The starting design was a 66-residue, three-helix minibinder set against a largely helical face of a cnidarian restricted protein from Clytia hemisphaerica.

Target: MPDYARAIIHFSKSDMAVAISNASTKKEKDYRYAVVGVMTLPALFREDPKHYYGIDNTLTPRISHANPDIFDEQEFFIHLDGITIGKSRDPLTALTLMYSCYYVFNLVYPKELQSSLEFIQRFLVKIGDGSKPSGKLITAIT

Starting binder: DKRFYELIRLAGFFNRKGQLERYQDFLKVWEKLKEVYEKRGKGMEKKLKLAEEFIKFLRKEIKKLQ

Predicted complex (target, then binder):
């Protein structure tokens, strides 16, 4: 299990670095960094992103995207209870809108996303330096 | 209300939009949820009440900024 977690984190960081290095502007670089962060956050905790990303089961809060190329300009959709409830071109706004469903409705965190949602929750509780992740997936946005 | 302020602050931390834009983003999503829950009716009463409370909070905060 530790070897898989290290391999997933290494692969995700490598893919993020390649995606960022290919960006032609600082704005595009920040965008790509955010996209990779949202898509790979569960992998940092050995959790599968399919549990909050995709349209397989939108009874729980989900994010999806329209453009098959995730690094082109996108629209991200937010879903709950079988409904598309909103959209955003900003992946971090989409993540926050998705999370707000758990927070406002006091939804129980599924065990498949427990660590990911607790990580997001720690950012909610702490603003600033004490809760910043040691990984680099979200820090570029602060 | 304190919990809702914390959620909005975190949204600003992840998302560099202005404060009014952040509240408006949330309001659009949550009004859509309310609309659907009203149409479905039975089984959604608790979620509808919570959505209405958050929408009321968002509208109050937006009014302060205008």
């Amino acid at each position: 299990m530790p070897d898989y977690a290290r391999a997933i984190i290494h692969f995700s960081k490598s893919d993020m670095a390649v995606a960022i290095s290919n960006a032609s502007t600082k704005k595009e670089k920040d965008y790509r960094y955010a996209v990779v962060g949202v898509m790979t956050l569960p992998a940092l905790f050995r959790e599968d992103p399919k549990h909050y990303y995709g349209i397989d089961n939108t009874l729980t809060p989900r994010i999806s995207h329209a453009n098959p190329d995730i690094f082109d300009e996108q629209e991200f959709f937010i879903h709950l209870d079988g409904i598309t409830i909103g959209k955003s071109r900003d992946p971090l706004t989409a993540l926050t809108l998705m999370y707000s469903c758990y927070y406002v409705f006091n939804l129980v965190y599924p065990k498949e996303l427990q660590s990911s949602l607790e990580f997001i929750q720690r950012f909610l509780v702490k603003i600033g330096d004490g809760s910043k992740p040691s990984g680099k997936l979200i820090t570029a946005i602060t | 209300d304190k919990r809702f302020y914390e959620l909005i602050r975190l949204a600003g931390f992840f998302n560099r939009k202005g404060q009014l834009e952040r509240y408006q983003d949330f309001l659009k999503v949550w009004e859509k949820l309310k609309e659907v829950y009203e149409k479905r009716g039975k089984g959604m009463e608790k979620k509808l009440k919570l959505a209405e409370e958050f929408i009321k909070f968002l509208r109050k905060e937006i009014k302060k900024l205008q």

Helix 1 ran past target Y103, F123, L124 and I127. Helix 2 crossed the target helix bearing T96, L97 and S100 and reached the strand residues L80, I83 and I85. Helix 3 covered target V104 and F105, beside a salt bridge from binder K47 to target D81. All structures and binding effects here are computational estimates that await experimental testing.

The first mutant was L33E/L50F/A51Y. All three original residues touched target F105, and L33 also met L80 and I85. Predicted affinity was far lower, so the starting design remained the current lead. No reliable pose emerged. Burying a carboxylate while crowding F105 with new rings was probably costly, though the swaps were not separated.

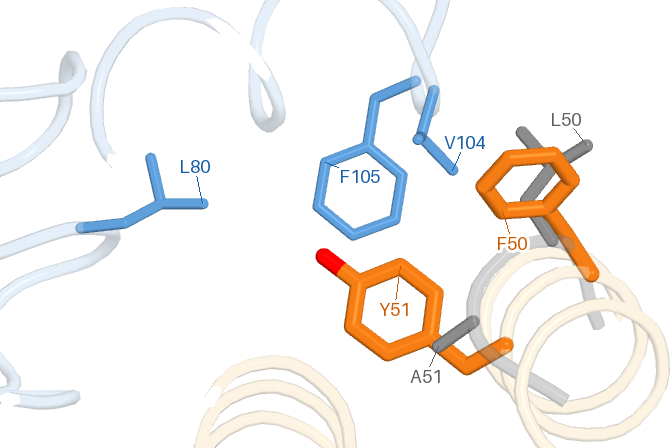
L50F and A51Y on the earlier pose near target L80, V104 and F105, with old side chains gray, new ones orange and target residues blue. Here and below, any dashes link polar atoms that lie close in one sampled model; some don't hold up in repeat predictions, and the text doesn't count them.

E6K/L10F/G12A changed helix 1, where L10 rested on target F123 and L124, E6 grazed Y103 and L124, and G12 had no lasting contact. This mutant was predicted to bind better and became the current lead. F10 added target T96 and I120 to the leucine's partners, while K6 stayed marginal and A12 made no steady contact. The ring plausibly filled a hydrophobic hollow more fully, although alanine may also have steadied the helix.

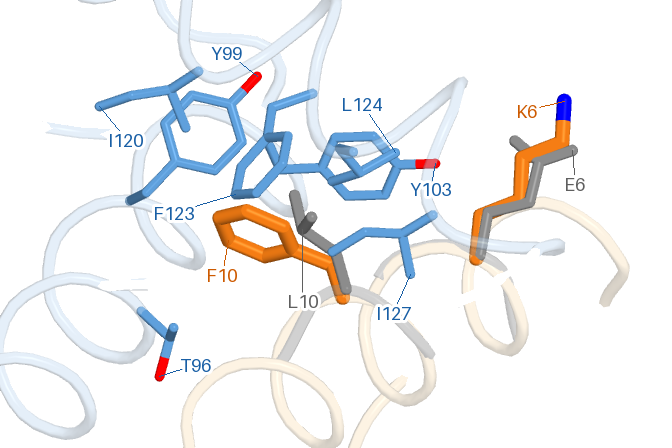
L10F and E6K with target T96, Y103, I120, F123 and L124.

In R22K/W30F, R22 had no regular partner, whereas W30 hydrogen-bonded to target S100 and lay against C101, V104 and F105. The pair was predicted to stabilize the complex and joined the earlier swaps in the current lead. F30 kept S100, V104 and F105 but gave up C101 and the hydrogen bond; K22 stayed off the interface. A smaller ring may sit more comfortably here, but the contacts alone did not explain the gain.

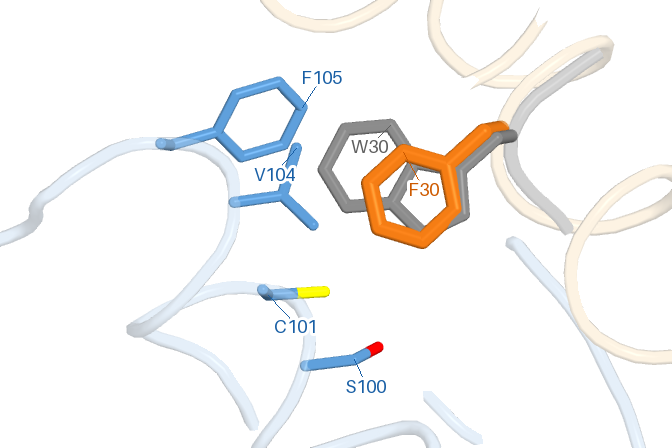
W30F beside target S100, C101, V104 and F105.

Next came L7V/F13L/F26L. L7 touched target S100 and Y103, F13 touched Y4, F123 and I127, and F26 spanned T96, L97 and S100. By the model, the mutant was less likely to bind. V7 and L13 kept the same partners, while L26 held only L97. Shrinking three hydrophobic side chains together probably thinned the packing.

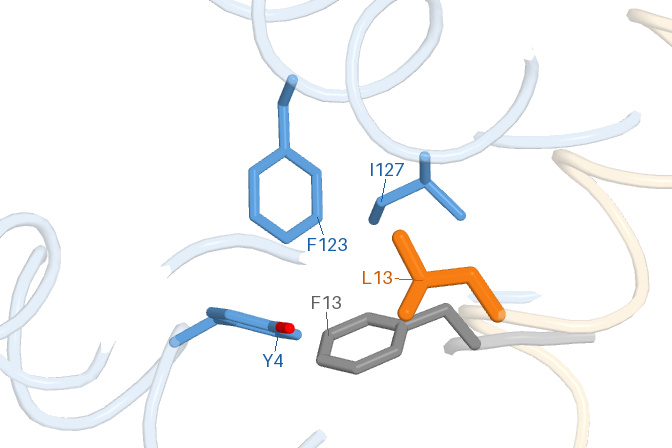
F13L near target Y4, F123 and I127.

F13W/V29S/A51V altered the ring on target Y4, F123 and I127, the valine on I85 and L97, and the alanine on F105. Predicted affinity was lower. W13 left Y4 and F123, touching I127 and P133 instead. S29 gained a hydrogen bond to the target I85 backbone, and V51 stayed on F105. The indole may have been too large for the phenylalanine's site, and the new polar bond evidently did not compensate.

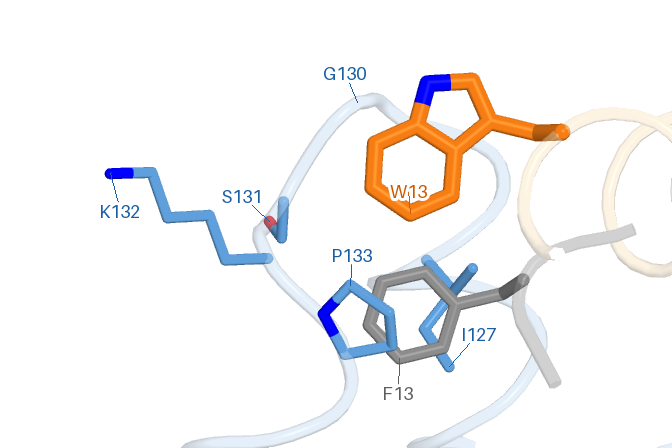
F13W near target I127 and P133, with the old binder laid onto the new pose.

D25E/K47R conserved both charges. D25 brushed target T93 and L97, and K47 paired with D81 while leaning on F105. The mutant was predicted to bind worse. R47 kept the lysine's interactions and E25 remained peripheral, but binder F13 lost target F123 and I127. The local contacts offered no clear explanation for that distant change.

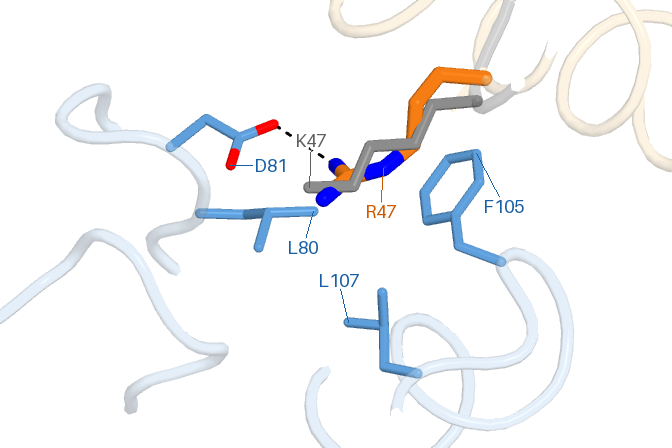
K47R with target L80, D81, F105 and L107.

F14Q/F26W/Y37F replaced three aromatics: F14 on target L92 and F123, F26 on T96, L97 and S100, and Y37, which hydrogen-bonded to D81 and touched F105. The swaps were predicted to destabilize the complex severely. W26 kept the same partners, but Q14 lost steady contact and F37 held only F105. Removing both a hydrophobic contact and the hydroxyl that reached D81 likely contributed.

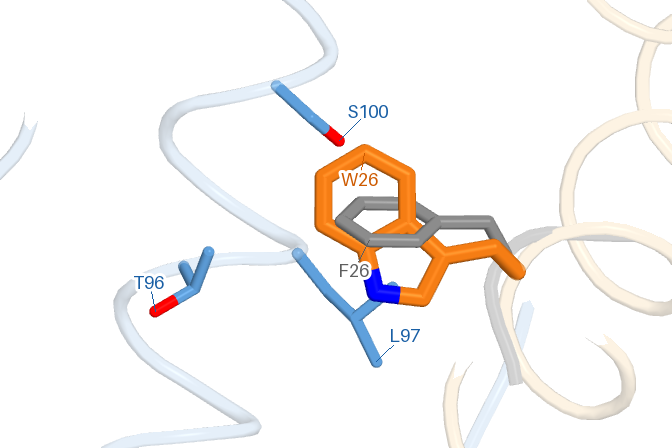
F26W against target T96, L97 and S100.

In F13L/L50W, the original residues lay on target Y4, F123 and I127 and on F105, respectively. The model rated binding less likely. The pose shifted, with L13 disengaged and W50 touching target F105 and N106. Extra bulk on helix 3 may have tilted the binder just as helix 1 lost some of its grip.

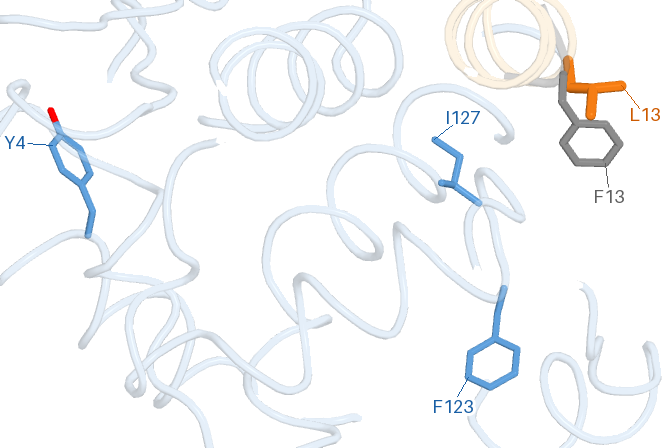
F13L beside target Y4, F123 and I127.

F13L/V29I/Y37L combined that same helix 1 swap with changes to V29, on target I85 and L97, and Y37, on D81 and F105. This mutant was predicted to bind much worse. In a shifted pose, L13 had no stable partner, I29 kept only L97, and L37 merely skimmed I83. Leucine could not supply the hydrogen bond to D81, and weakening both ends of the interface probably compounded the damage.

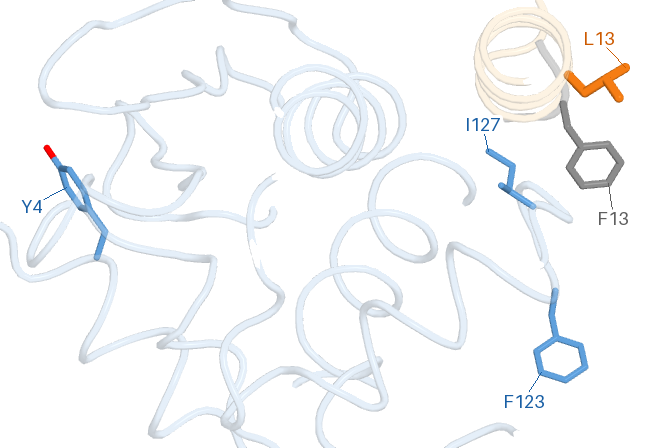
F13L shown with target Y4, F123 and I127.

F10I/F13Y changed the neighboring rings that covered target T96, I120, F123 and L124 (F10) and Y4, F123 and I127 (F13). Predicted affinity fell. The binder moved, bringing I10 to target G37, L92 and L124, and Y13 to target D30, A34 and L92. Both left F123, suggesting that the paired phenylalanines had helped seat helix 1.

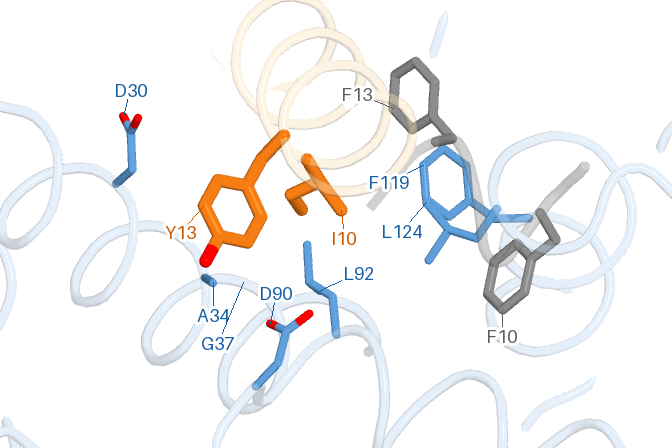
F10I and F13Y near target D30, A34, G37, L92 and L124, with the old binder laid onto the new pose.

For R3N/R16K, the starting points were R3, which lay on target Y103 and made hydrogen bonds involving the backbone, and R16, a loop residue without steady contacts. The mutant was predicted to bind worse. N3 still touched and hydrogen-bonded to Y103, and K16 stayed free. Binder L7, F10 and F13 lost target Y103, I120 and F123, respectively, but why helix 1 loosened was unclear.

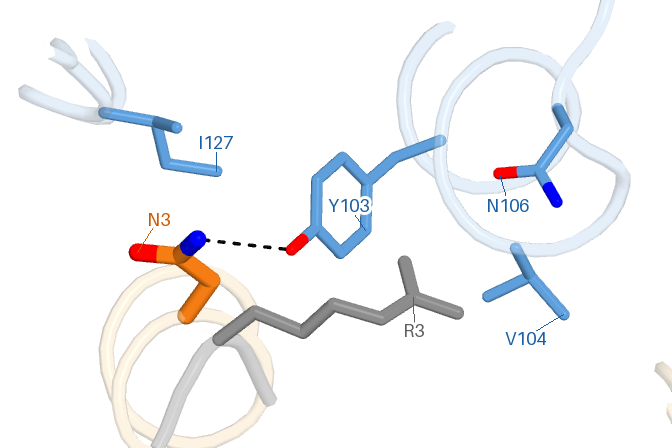
R3N near target Y103, V104, N106 and I127.

F10L/F30A restored the original leucine where F10 met target T96, I120, F123 and L124, and removed the ring resting on S100, V104 and F105. Binding became far less likely, by the model. The binder took a different pose, with A30 out of contact and L10 only grazing the target. Since leucine had supported the starting pose, the cavity left by alanine was the likelier cause.

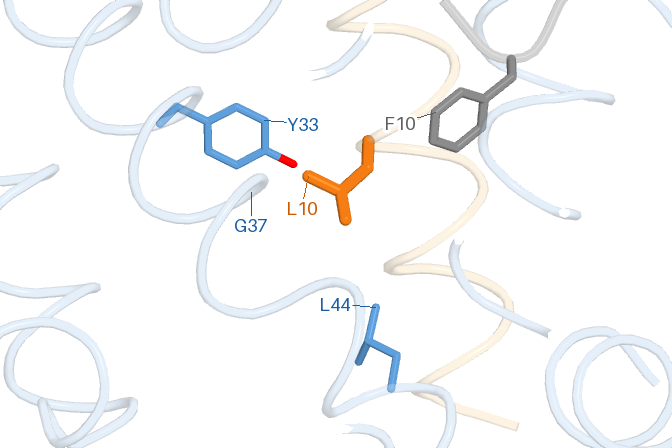
F10L near target Y33, G37 and L44, with the old binder laid onto the new pose.

R3P/N15T/F26M involved R3's bonds to target Y103, N15's hydrogen bond to T93, and F26's packing on T96, L97 and S100. Predicted affinity was about the same, and the current lead was kept. P3 and T15 made no lasting contacts, and M26 touched only L97. These polar bonds and the ring at 26 therefore seemed dispensable, which also argued against blaming F26L alone for the earlier decline.

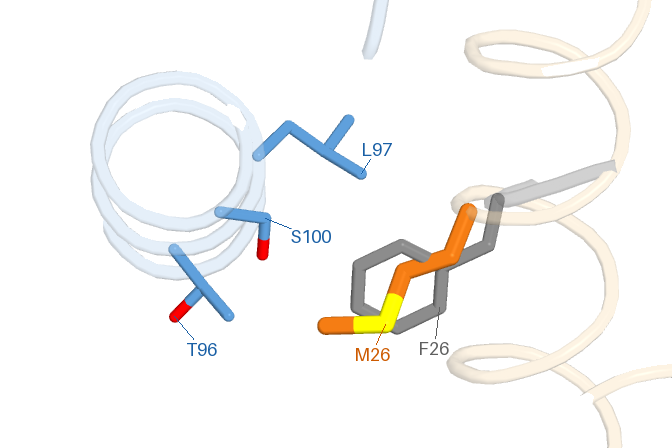
F26M with target T96, L97 and S100.

L7R/A51I replaced a leucine on target S100 and Y103 and an alanine on F105. The pair was predicted to destabilize the complex greatly. The pose shifted: I51 stayed on F105, but R7 found no steady partner and binder R3 left Y103. A charge at a packed position, or a branched side chain in the alanine's small space, could have displaced the binder.

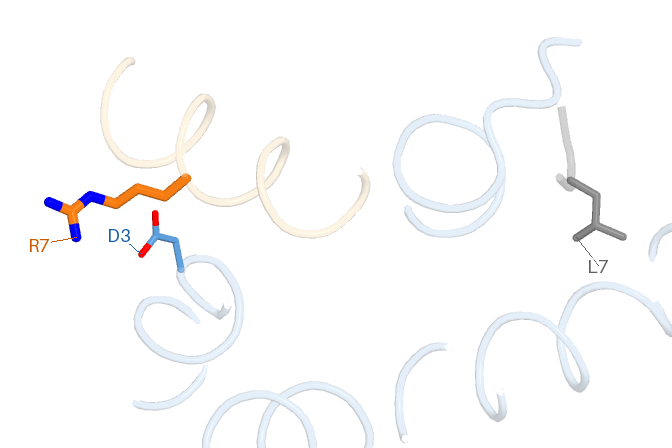
L7R near target D3, with the old binder laid onto the new pose.

In R9N/V29I/Y37F, R9 had hydrogen-bonded to the target G128 backbone, V29 had touched I85 and L97, and Y37 had bonded to D81. Predicted affinity dropped sharply. N9 lost contact, I29 lost I85, and F37 kept only F105. As in the other mutants lacking the tyrosine, losing its hydroxyl was a plausible cause, though not an isolated one.

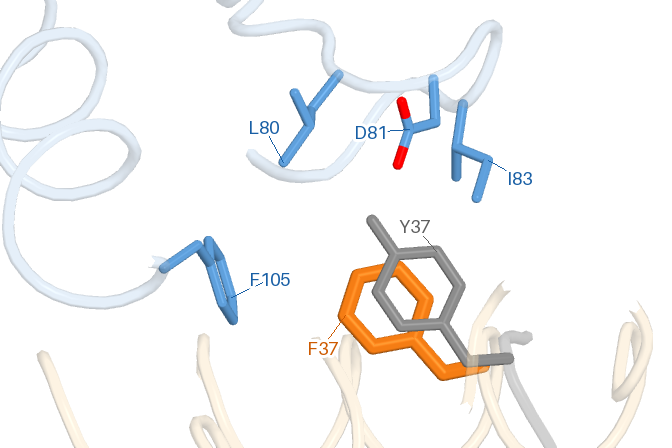
Y37F among target L80, D81, I83 and F105.

F30H/R40S changed the ring on target S100, V104 and F105 and the arginine that lay on I83 and bonded to the D81 backbone. The mutant was predicted to bind worse. In a different pose, H30 hydrogen-bonded to S100 without the former packing, and S40 hardly reached I83. Position 30 seemed to need hydrophobic surface more than a polar bond, and serine was probably too short to replace R40.

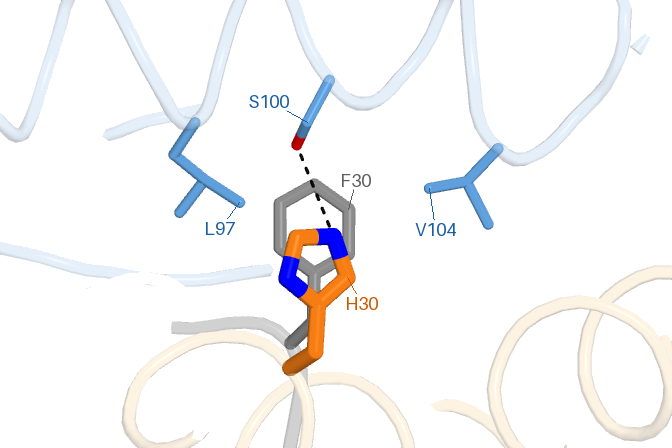
F30H near target L97, S100 and V104, with the old binder laid onto the new pose.

F13Y/L33Q/R40L altered F13 on target Y4, F123 and I127, L33 on L80, I85 and F105, and R40 on D81 and I83. By the model, it was much less likely to bind. No dependable pose was found. Like glutamate earlier, glutamine at 33 put a polar group into a greasy patch, a likely penalty alongside the other swaps.

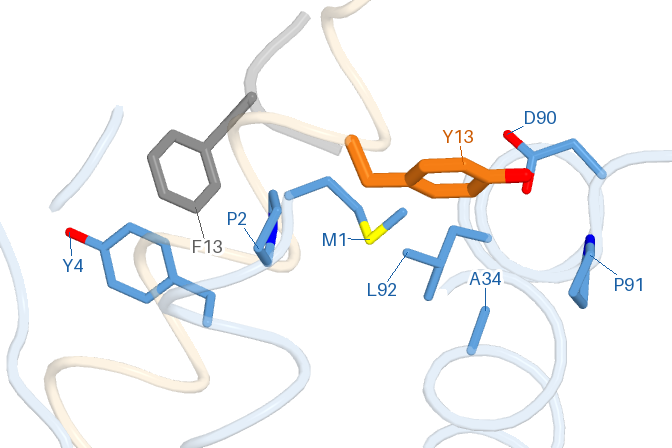
F13Y laid onto the earlier pose near target Y4, A34 and L92.

R3E/F10Y/Y37R changed R3 on target Y103, F10 on T96, I120, F123 and L124, and Y37 on D81 and F105. Predicted affinity was far lower. The model could not place this binder with confidence. A buried hydroxyl at 10 and the missing ring at 37 may both have hurt, even though arginine could in principle pair with D81.

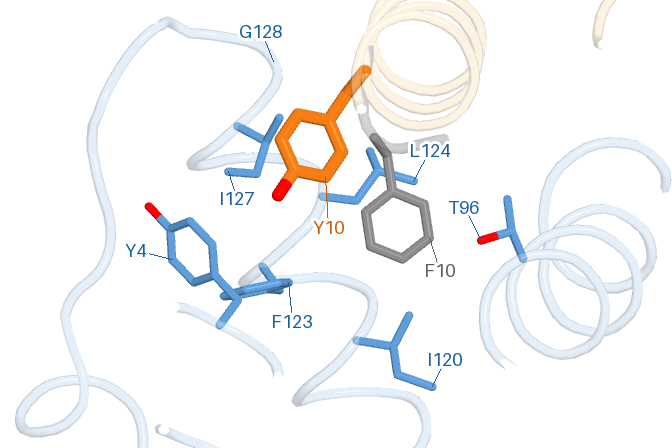
F10Y laid onto the earlier pose among target T96, I120, F123 and L124.

The best design overall was E6K/L10F/G12A/R22K/W30F, which had a confidently modelled interface and was predicted to bind better than the start.

Final binder: DKRFYKLIRFAAFFNRKGQLEKYQDFLKVFEKLKEVYEKRGKGMEKKLKLAEEFIKFLRKEIKKLQ

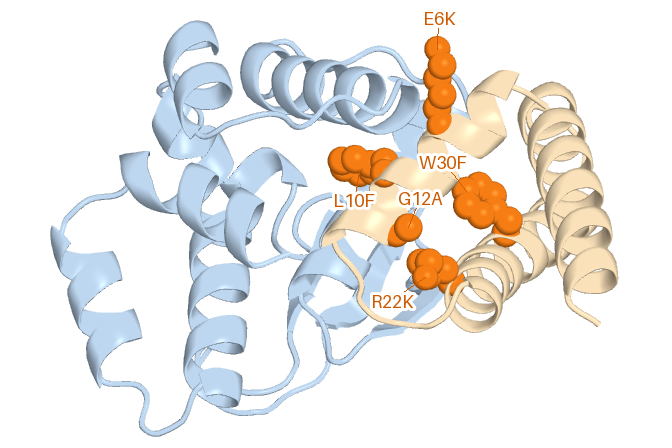
The final complex, with the target pale blue, the binder pale orange and side chains that differ from the start as orange spheres.

The predictions favored a close-fitting hydrophobic surface, although every swap was tested in combination. On helix 1, that meant phenylalanines at 10, 13 and 14 around target F123, and leucine at 7 against Y103. Around target F105, they favored phenylalanine at 30, leucine at 33 and 50, and a small alanine at 51, with valine at 29 reaching target I85. Target D81 was best served by binder Y37, R40 and K47, and G128 by R9. Binder positions 3, 15 and 26 appeared more tolerant. The changes to avoid were polar or charged groups at 7, 10, 14 and 33, a small or polar residue at 30, extra bulk at 50 and 51, and the loss of F13 or Y37.